Mutating a nanobody against ribose-5-phosphate isomerase

The target is ribose-5-phosphate isomerase from the Patescibacteria group.

Target sequence: MKIYLASDHGGYYLKEEIKNHLKNQGHDVSDFGNTIFDPNDDYTSFVLPLAQKVAKDKRTLGVIFGRSGNGEVIAANKVKDIRAALCLSEKMARRAREHNNANILSLGAEYISPTSAKKIVTAFLKTSFSSAIRHKRRVKAISAYESSHS

Starting nanobody, numbered sequentially along the chain: EVQLVESGGGLVEAGGSLRLSCVASGLTDDILGMAWFRQVPGQEREFVSHIYWVVGNTYYADSVKGRFTISRDNAKNAMYLQMNELKPDDTAVYYCAAKIPGGGGPYKAGYYDFWGQGTQVTVSS

Computed backbone of the complex, before any changes:
Amino acid sequence: MKIYLASDHGGYYLKEEIKNHLKNQGHDVSDFGNTIFDPNDDYTSFVLPLAQKVAKDKRTLGVIFGRSGNGEVIAANKVKDIRAALCLSEKMARRAREHNNANILSLGAEYISPTSAKKIVTAFLKTSFSSAIRHKRRVKAISAYESSHS
Amino acid sequence: EVQLVESGGGLVEAGGSLRLSCVASGLTDDILGMAWFRQVPGQEREFVSHIYWVVGNTYYADSVKGRFTISRDNAKNAMYLQMNELKPDDTAVYYCAAKIPGGGGPYKAGYYDFWGQGTQVTVSS
Repeated sequence: MKIYLASDHGGYYLKEEIKNHLKNQGHDVSDFGNTIFDPNDDYTSFVLPLAQKVAKDKRTLGVIFGRSGNGEVIAANKVKDIRAALCLSEKMARRAREHNNANILSLGAEYISPTSAKKIVTAFLKTSFSSAIRHKRRVKAISAYESSHS
Repeated sequence: EVQLVESGGGLVEAGGSLRLSCVASGLTDDILGMAWFRQVPGQEREFVSHIYWVVGNTYYADSVKGRFTISRDNAKNAMYLQMNELKPDDTAVYYCAAKIPGGGGPYKAGYYDFWGQGTQVTVSS
């Protein structure tokens, strides 16, 4: 499983903490930026290329970081086949995976500690899509809408 | 591995224009952004302009703002630098640079992961 990371300056330090944590656990991690703290950067420069990469390969997951995480999740969800979820708890991350087959997790540095973020990311990465018929149907409806209205 | 090839350099009179091209090949799907740098012998490479690949937002050094325009063609994996109102001080070797995930350092030259061979631009008075 390849894991892609991205942040603007608002999520930079949290991204760096999570990047190191995941690498120390032996995960294959690629950082889409920013790799430096730049208070003038724009999250769209990093989040959108990450989302495009995740959309092309079902063996990948993304984790994106911002101040609140809202701008990042909104931008990622504009990319076809992306289901990005802003999660504030382990339970939210498990549900995003189990019920919605989310492929990108958004974290807001304003709302969660690095310790909590590590737990939320772990829950996201370890949880599989339940594949229950009702959840498959709802995910397919989103995909069908995207295909017919692009 | 990304390979970058610059072209379009040459000799031009002050006040004239040139258009530089940089074509990327290899594992180009990972390009996050590209930039132009320039270098006068005996000096460090100087930042000229940067473009982020997906969104297309652009950044310029103060010395070239209003005269130079960076652009890209994602389908051709090409980046361009339109240089107008050229001055003798613009004389340099111009380098194309690319940024991919995982690498990089400070915004200066260390930020970029791959470099072209350079193309000479000479502006006569």

All structures and binding effects here are computed predictions, not measurements.

Q: Would the binder bind better or worse after D30Y/L32I/V55K?

A: Much worse, by prediction. In the parent, here the starting design, CDR1's D30 forms a salt bridge with target K53, while L32 rests against target F32 and P49. V55 in CDR2 touches target T44. The mutant cannot be placed reliably, perhaps because tyrosine removes the negative charge and isoleucine reshapes the hydrophobic contact.

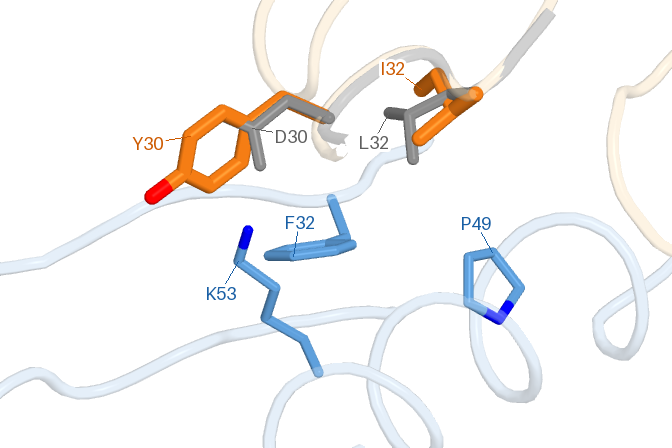
D30Y and L32I overlaid on the parent's pose near target F32, P49 and K53, with old side chains gray, new ones orange and target residues blue. The close-ups each come from a single predicted structure, whose polar contacts are dashed; the discussion ignores those that don't recur across predictions.

Q: How does D30E/L32F/N57T affect affinity?

A: Predicted affinity decreases sharply, and the binding position becomes uncertain. Glutamate keeps the charge but reaches farther, phenylalanine is bulkier than leucine, and threonine may be too short for the hydrogen bond from CDR2's N57 to target S45.

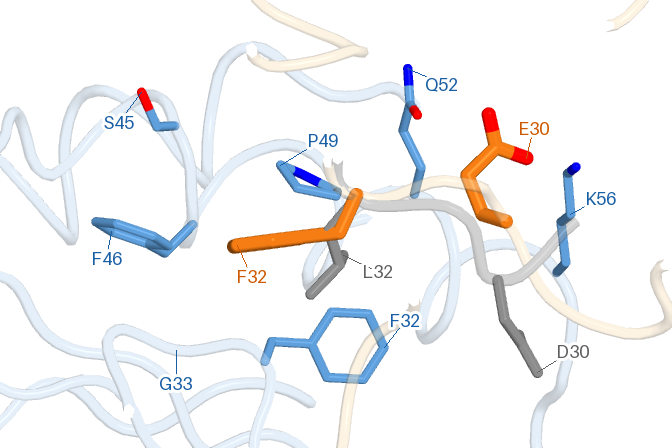
L32F and D30E overlaid on the parent's pose near target F32, F46 and P49.

Q: Is Y52W/G102Q/Y107P affinity-enhancing, reducing or neutral?

A: Strongly enhancing, in the prediction. W52 in CDR2 lies against target S45 and F46 as tyrosine did, with a larger ring system. In CDR3, Q102 keeps glycine's backbone pairing with target D31, and adds a hydrogen bond to target K19 and contact with T35. P107 gives up tyrosine's contact with target I36, while the binder's unchanged K99 now touches and hydrogen-bonds to target T35.

The extra contacts plausibly explain the gain, though no single mutation can be credited. This mutant becomes the parent.

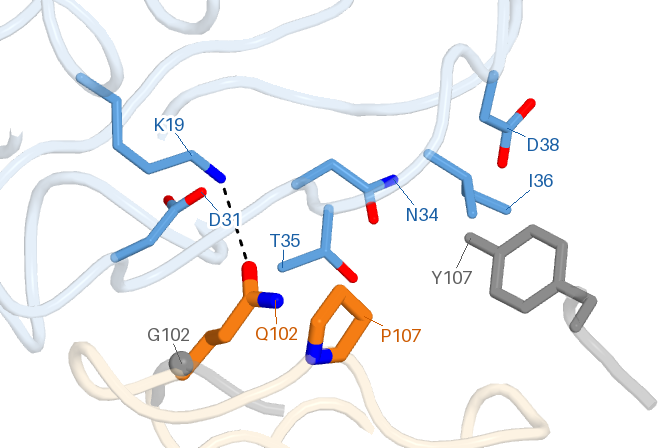
G102Q and Y107P with target K19, D31, T35 and I36.

Q: Does K99Q/G103M/Y111V, all in CDR3, raise, lower or preserve binding?

A: It lowers predicted binding greatly. Q99 loses lysine's hydrogen bond and only grazes target T35. Y111 offers a hydroxyl to target N34 and a ring to I36, whereas the small valine merely brushes I36. M103, like glycine, makes only faint contact.

Elsewhere, the binder's G104 gains a backbone hydrogen bond with target V29, and its V54 loses contact with target Q52. The losses around target residues 34 to 36 probably dominate.

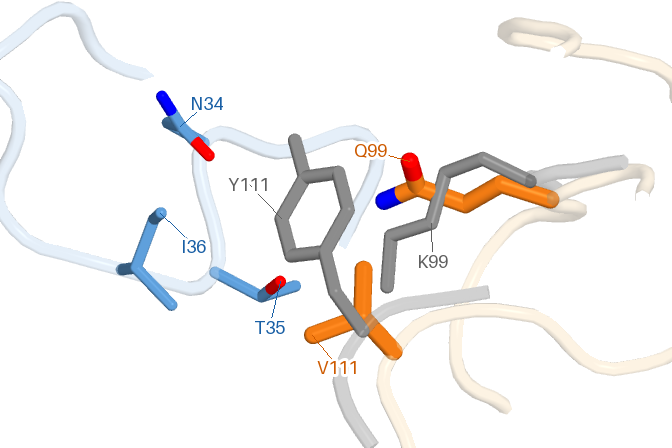
Y111V and K99Q with target N34, T35 and I36.

Q: What would you anticipate from D29K/L32M/Q102I?

A: A steep predicted decline, with no dependable binding mode. K29 puts a positive charge where aspartate skims target K53. Methionine is more flexible than leucine against target F32 and P49, and isoleucine cannot supply Q102's hydrogen bond to target K19.

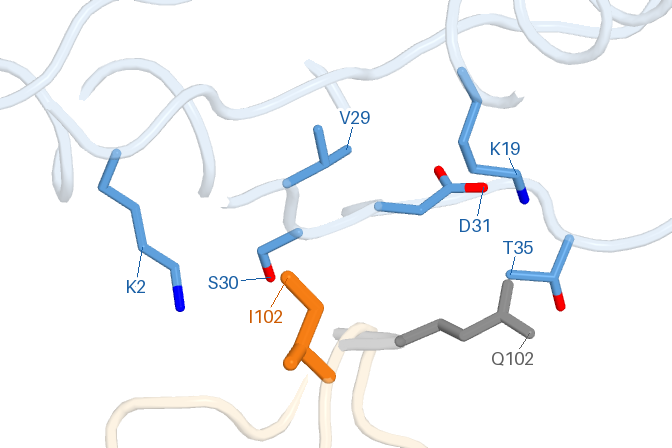
Q102I overlaid on the parent's pose near target K19, D31 and T35.

Q: What verdict would you give W52H/V54T/Q102G?

A: Very unfavourable: predicted binding drops and the placement is unreliable. Histidine offers target S45 and F46 less surface than tryptophan, and threonine adds polarity where V54 meets target P49 and Q52. Glycine removes the side chain reaching target K19 and T35, though the starting design docks with glycine there.

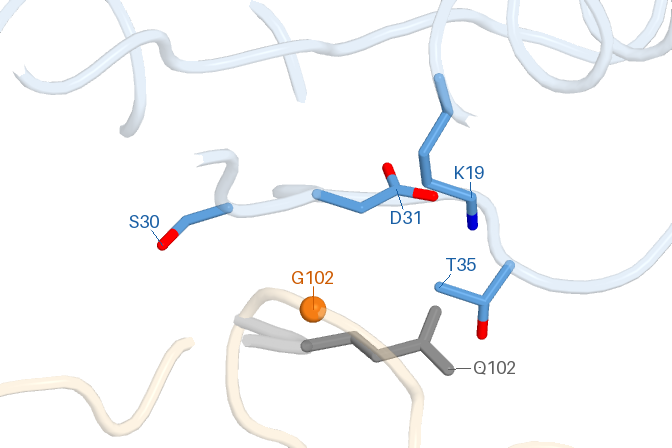
Q102G with target K19, D31 and T35.

Q: Is binding better or worse after D29N/D30S/L32V?

A: Far worse, the prediction says, with no clear docking position. CDR1 loses both negative charges near target K53, and valine may be too short to reach target F32 and P49 as leucine does.

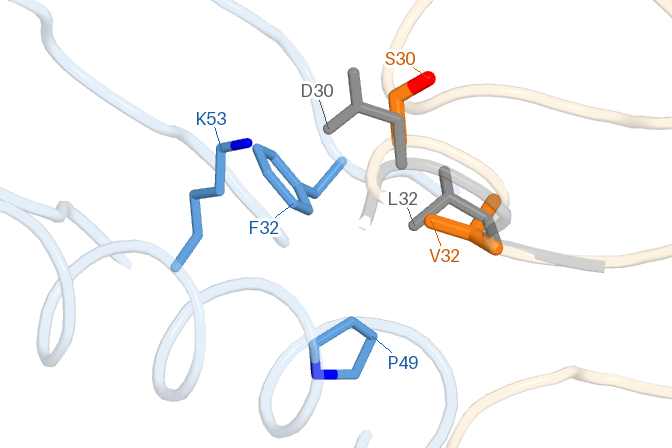
L32V and D30S overlaid on the parent's pose near target F32, P49 and K53.

Q: What is the effect of L32F/V55E/K99R on affinity?

A: Computed affinity falls heavily, and the complex is poorly defined. D30 survives here, so keeping it is not enough. Phenylalanine may crowd target F32 and P49, glutamate brings charge to the contact with target T44, and arginine's broad tip may not fit where lysine bonds to target T35.

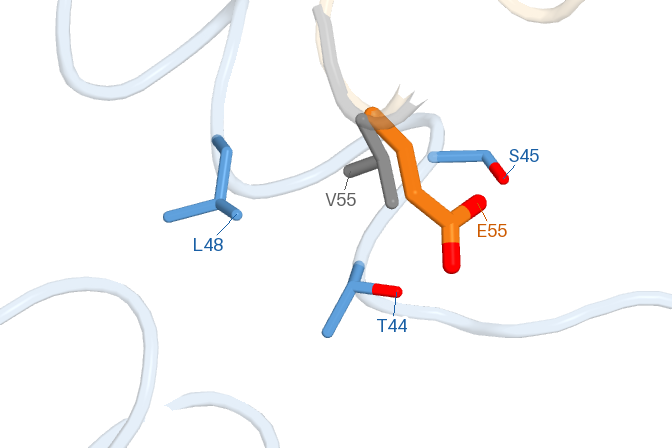
V55E overlaid on the parent's pose near target T44, S45 and L48.

Q: How would you categorise D30A/L32Y/Y111F?

A: Strongly affinity-reducing, as modelled, with an uncertain pose. Alanine cannot form the salt bridge to target K53, and tyrosine is larger and more polar than L32. F111 keeps a ring for target I36 but lacks the hydroxyl for N34.

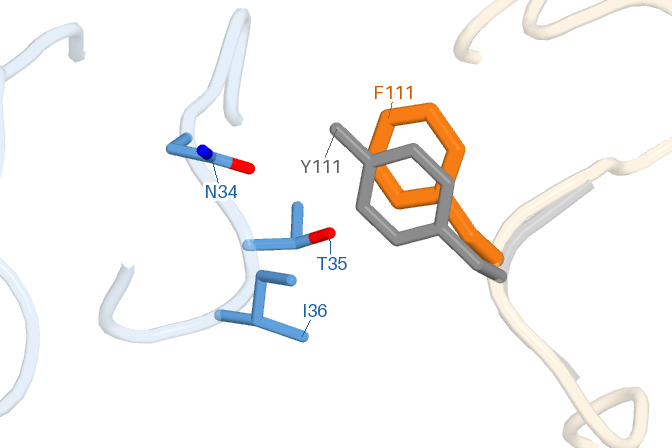
Y111F overlaid on the parent's pose near target N34, T35 and I36.

Q: Consider D29Q/L32M/G104L. Is binding raised, lowered or preserved?

A: Lowered a great deal, by prediction, and no convincing pose emerges. Binder D29 and G104 make only glancing contacts, the former with target K53 and the latter with K23 and V29. That makes disturbed packing at L32 a suspect, although leucine at 104 could also hinder the loop.

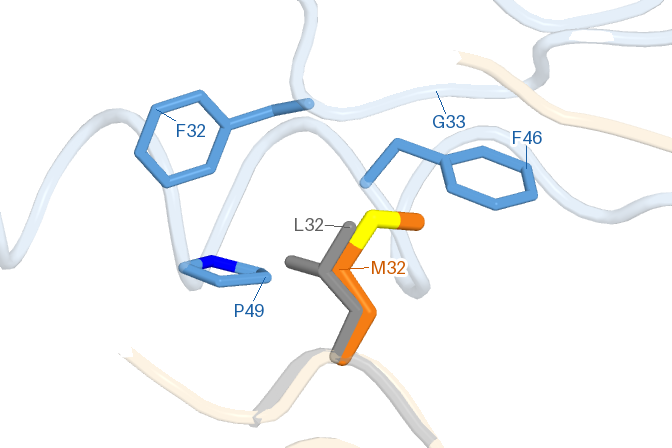
L32M overlaid on the parent's pose near target F32, F46 and P49.

Q: If you tried V55Q/G103H/G104N, what would you expect?

A: A predicted improvement. Q55 turns valine's nonpolar contact with target T44 into a hydrogen bond. Where the glycines only graze target K23 and V29, H103 hydrogen-bonds to target S30 and N104 to the backbone of target H27 and V29. N104 also pairs its own backbone with that V29.

Exposed backbone at a strand's edge generally suits an amide such as asparagine, though any of these mutations may contribute. This mutant is the new parent.

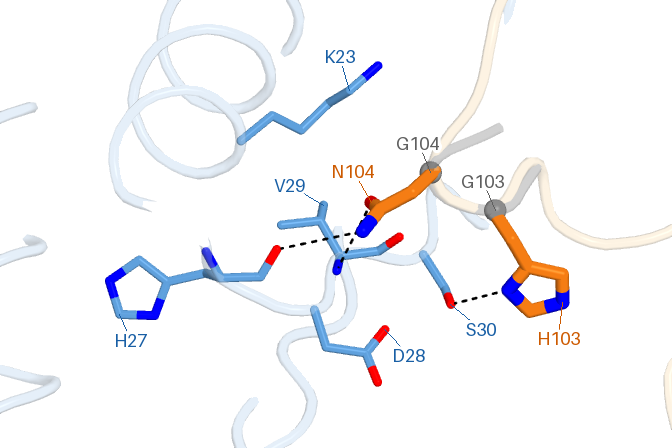
G104N and G103H with target H27, V29 and S30.

Q: What is the verdict on D30H/P101A/Y111F?

A: Highly unfavourable for predicted binding, with no trustworthy placement. Histidine lacks the negative charge for target K53, and phenylalanine cannot hydrogen-bond to target N34. Alanine removes the proline ring that sits against target F32 and probably stiffens CDR3.

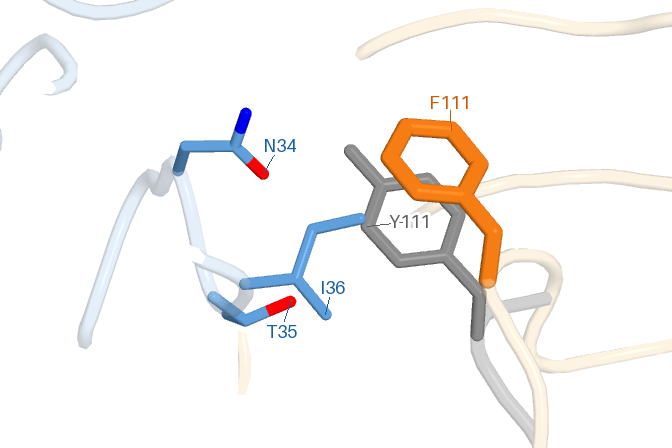
Y111F with target N34, T35 and I36.

Q: Would D30Y/W52Q/Q55L bind better or worse?

A: Considerably worse, it is predicted, and the pose is unresolved. The mutant gives up the charge facing target K53, the aromatic surface against target S45 and F46, and the ability to hydrogen-bond to target T44. The last probably matters least, since earlier parents manage with valine.

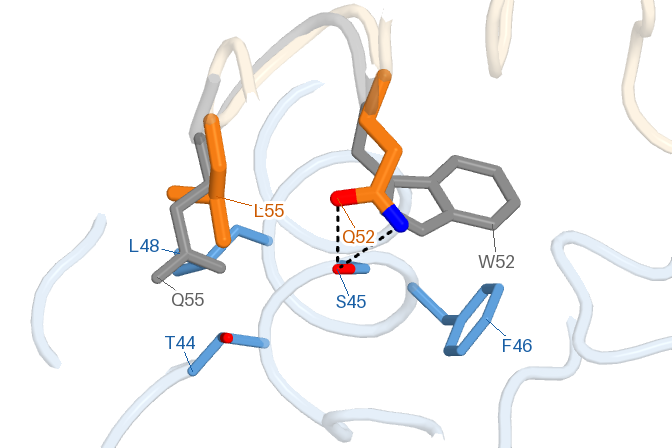
Q55L and W52Q with target T44, S45 and F46.

Q: What does Q55V/H103G/G105Q do to affinity?

A: Predicted affinity increases. V55 returns to nonpolar contact with target T44, G103 gives up the hydrogen bond to target S30, and binder position 105 makes no lasting contact before or after. N104 loses its backbone pairing with target V29 but keeps its other bonds to the target's H27 and V29.

The contacts do not explain this gain. With 55 and 103 restored, however, N104 and Q105 together account for the advance over the Y52W/G102Q/Y107P design. This mutant becomes the parent.

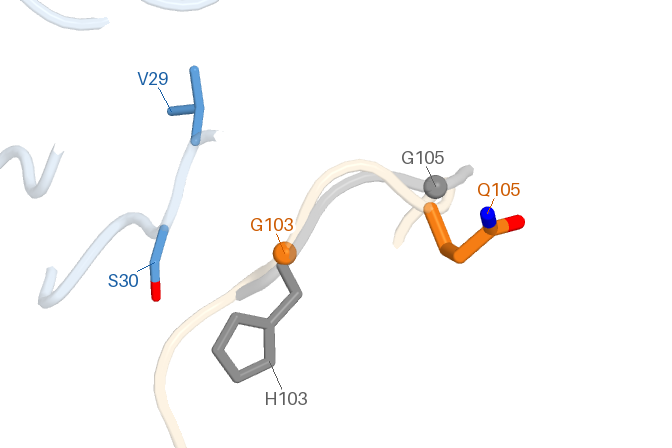
H103G and G105Q with target V29 and S30.

Q: Which category fits D30E/N57D/N104Y: enhancing, reducing or neutral?

A: Reducing, by a wide predicted margin and without a reliable pose. Glutamate lengthens the side chain facing target K53, and aspartate adds charge at the hydrogen bond to target S45. Tyrosine is unlikely to reproduce the bonds from asparagine's compact amide to the target backbone.

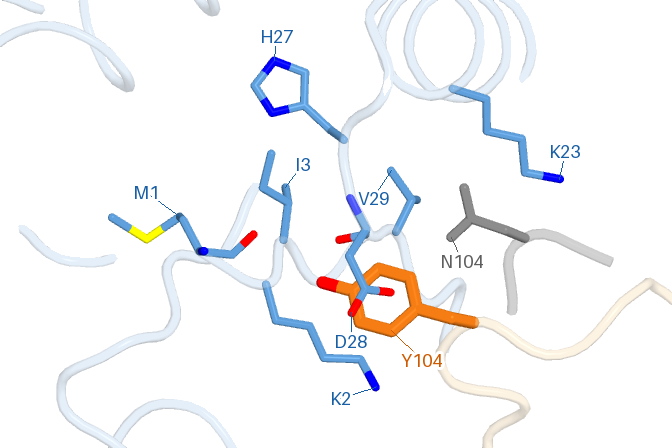
N104Y overlaid on the parent's pose near target K23, H27 and V29.

Q: Does D30E/P101Y/N104R raise, lower or preserve binding?

A: It lowers computed binding sharply and leaves the docking unclear. Tyrosine replaces the compact proline against target F32, and arginine brings length and positive charge near target K23. Every D30E mutant fares badly, hinting that length matters alongside charge, but each carries other mutations.

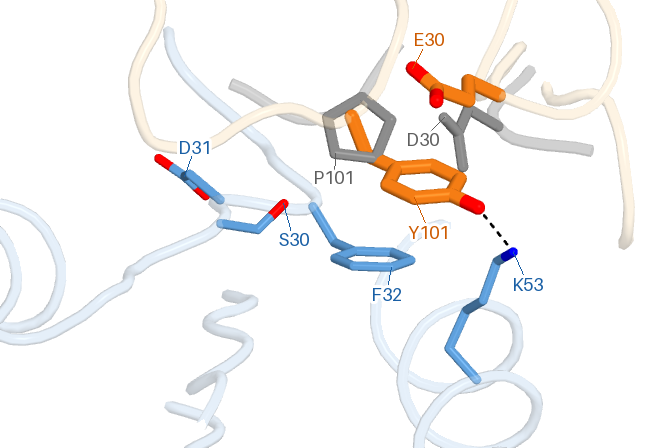
P101Y and D30E with target D31, F32 and K53.

Q: What outcome would you anticipate for D30S/N104G/Y111F?

A: A large predicted decline, again with uncertain placement. The mutations remove the groups that bond to target K53, the target's H27 and V29 backbone, and target N34. Earlier parents dock with glycine at 104, so the other two losses are likelier causes.

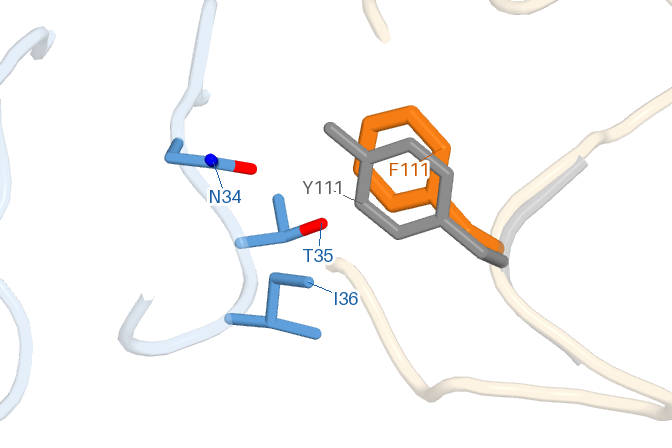
Y111F overlaid on the parent's pose near target N34, T35 and I36.

The best design overall comes from the Q55V/H103G/G105Q step and differs from the start by Y52W/G102Q/G104N/G105Q/Y107P. Its interface is confidently modelled, and its predicted binding is far better.

Final sequence: EVQLVESGGGLVEAGGSLRLSCVASGLTDDILGMAWFRQVPGQEREFVSHIWWVVGNTYYADSVKGRFTISRDNAKNAMYLQMNELKPDDTAVYYCAAKIPQGNQPPKAGYYDFWGQGTQVTVSS

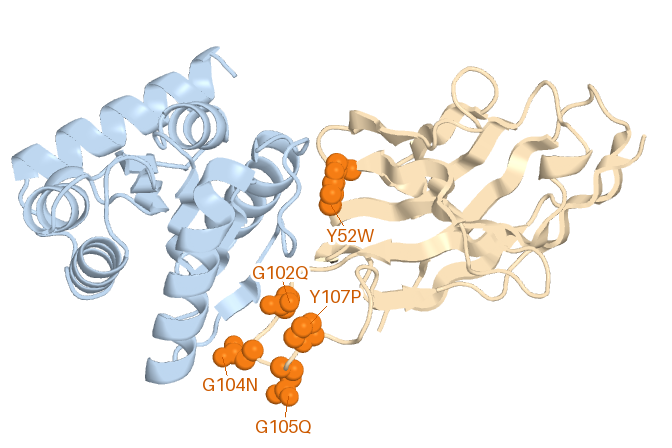
The final complex, with the target pale blue, the binder pale orange and side chains that differ from the start as orange spheres.

So what does this target want? In CDR1, the predictions favor aspartate at 30 for target K53 and leucine at 32 for target F32 and P49. In CDR2, they favor a large aromatic at 52 against target S45 and F46, with valines at 54 and 55, although glutamine is tolerated at 55. N57 and Y59 supply hydrogen bonds to target S45 and D42.

In CDR3, they favor lysine at 99 for target T35, proline at 101 against target F32, and tyrosine at 111 for target N34 and I36. Amides suit 102, which reaches target K19, and 104, which reaches the target backbone at H27 and V29. Q105 and P107 come along without steady contacts of their own.

Above all, the predictions argue against changing binder D30, L32 or Y111, even conservatively. Every mutant that does so fares far worse, though none tests those changes alone. The predicted gains all come from mutants that keep this core and alter CDR2 and the 102 to 107 stretch of CDR3.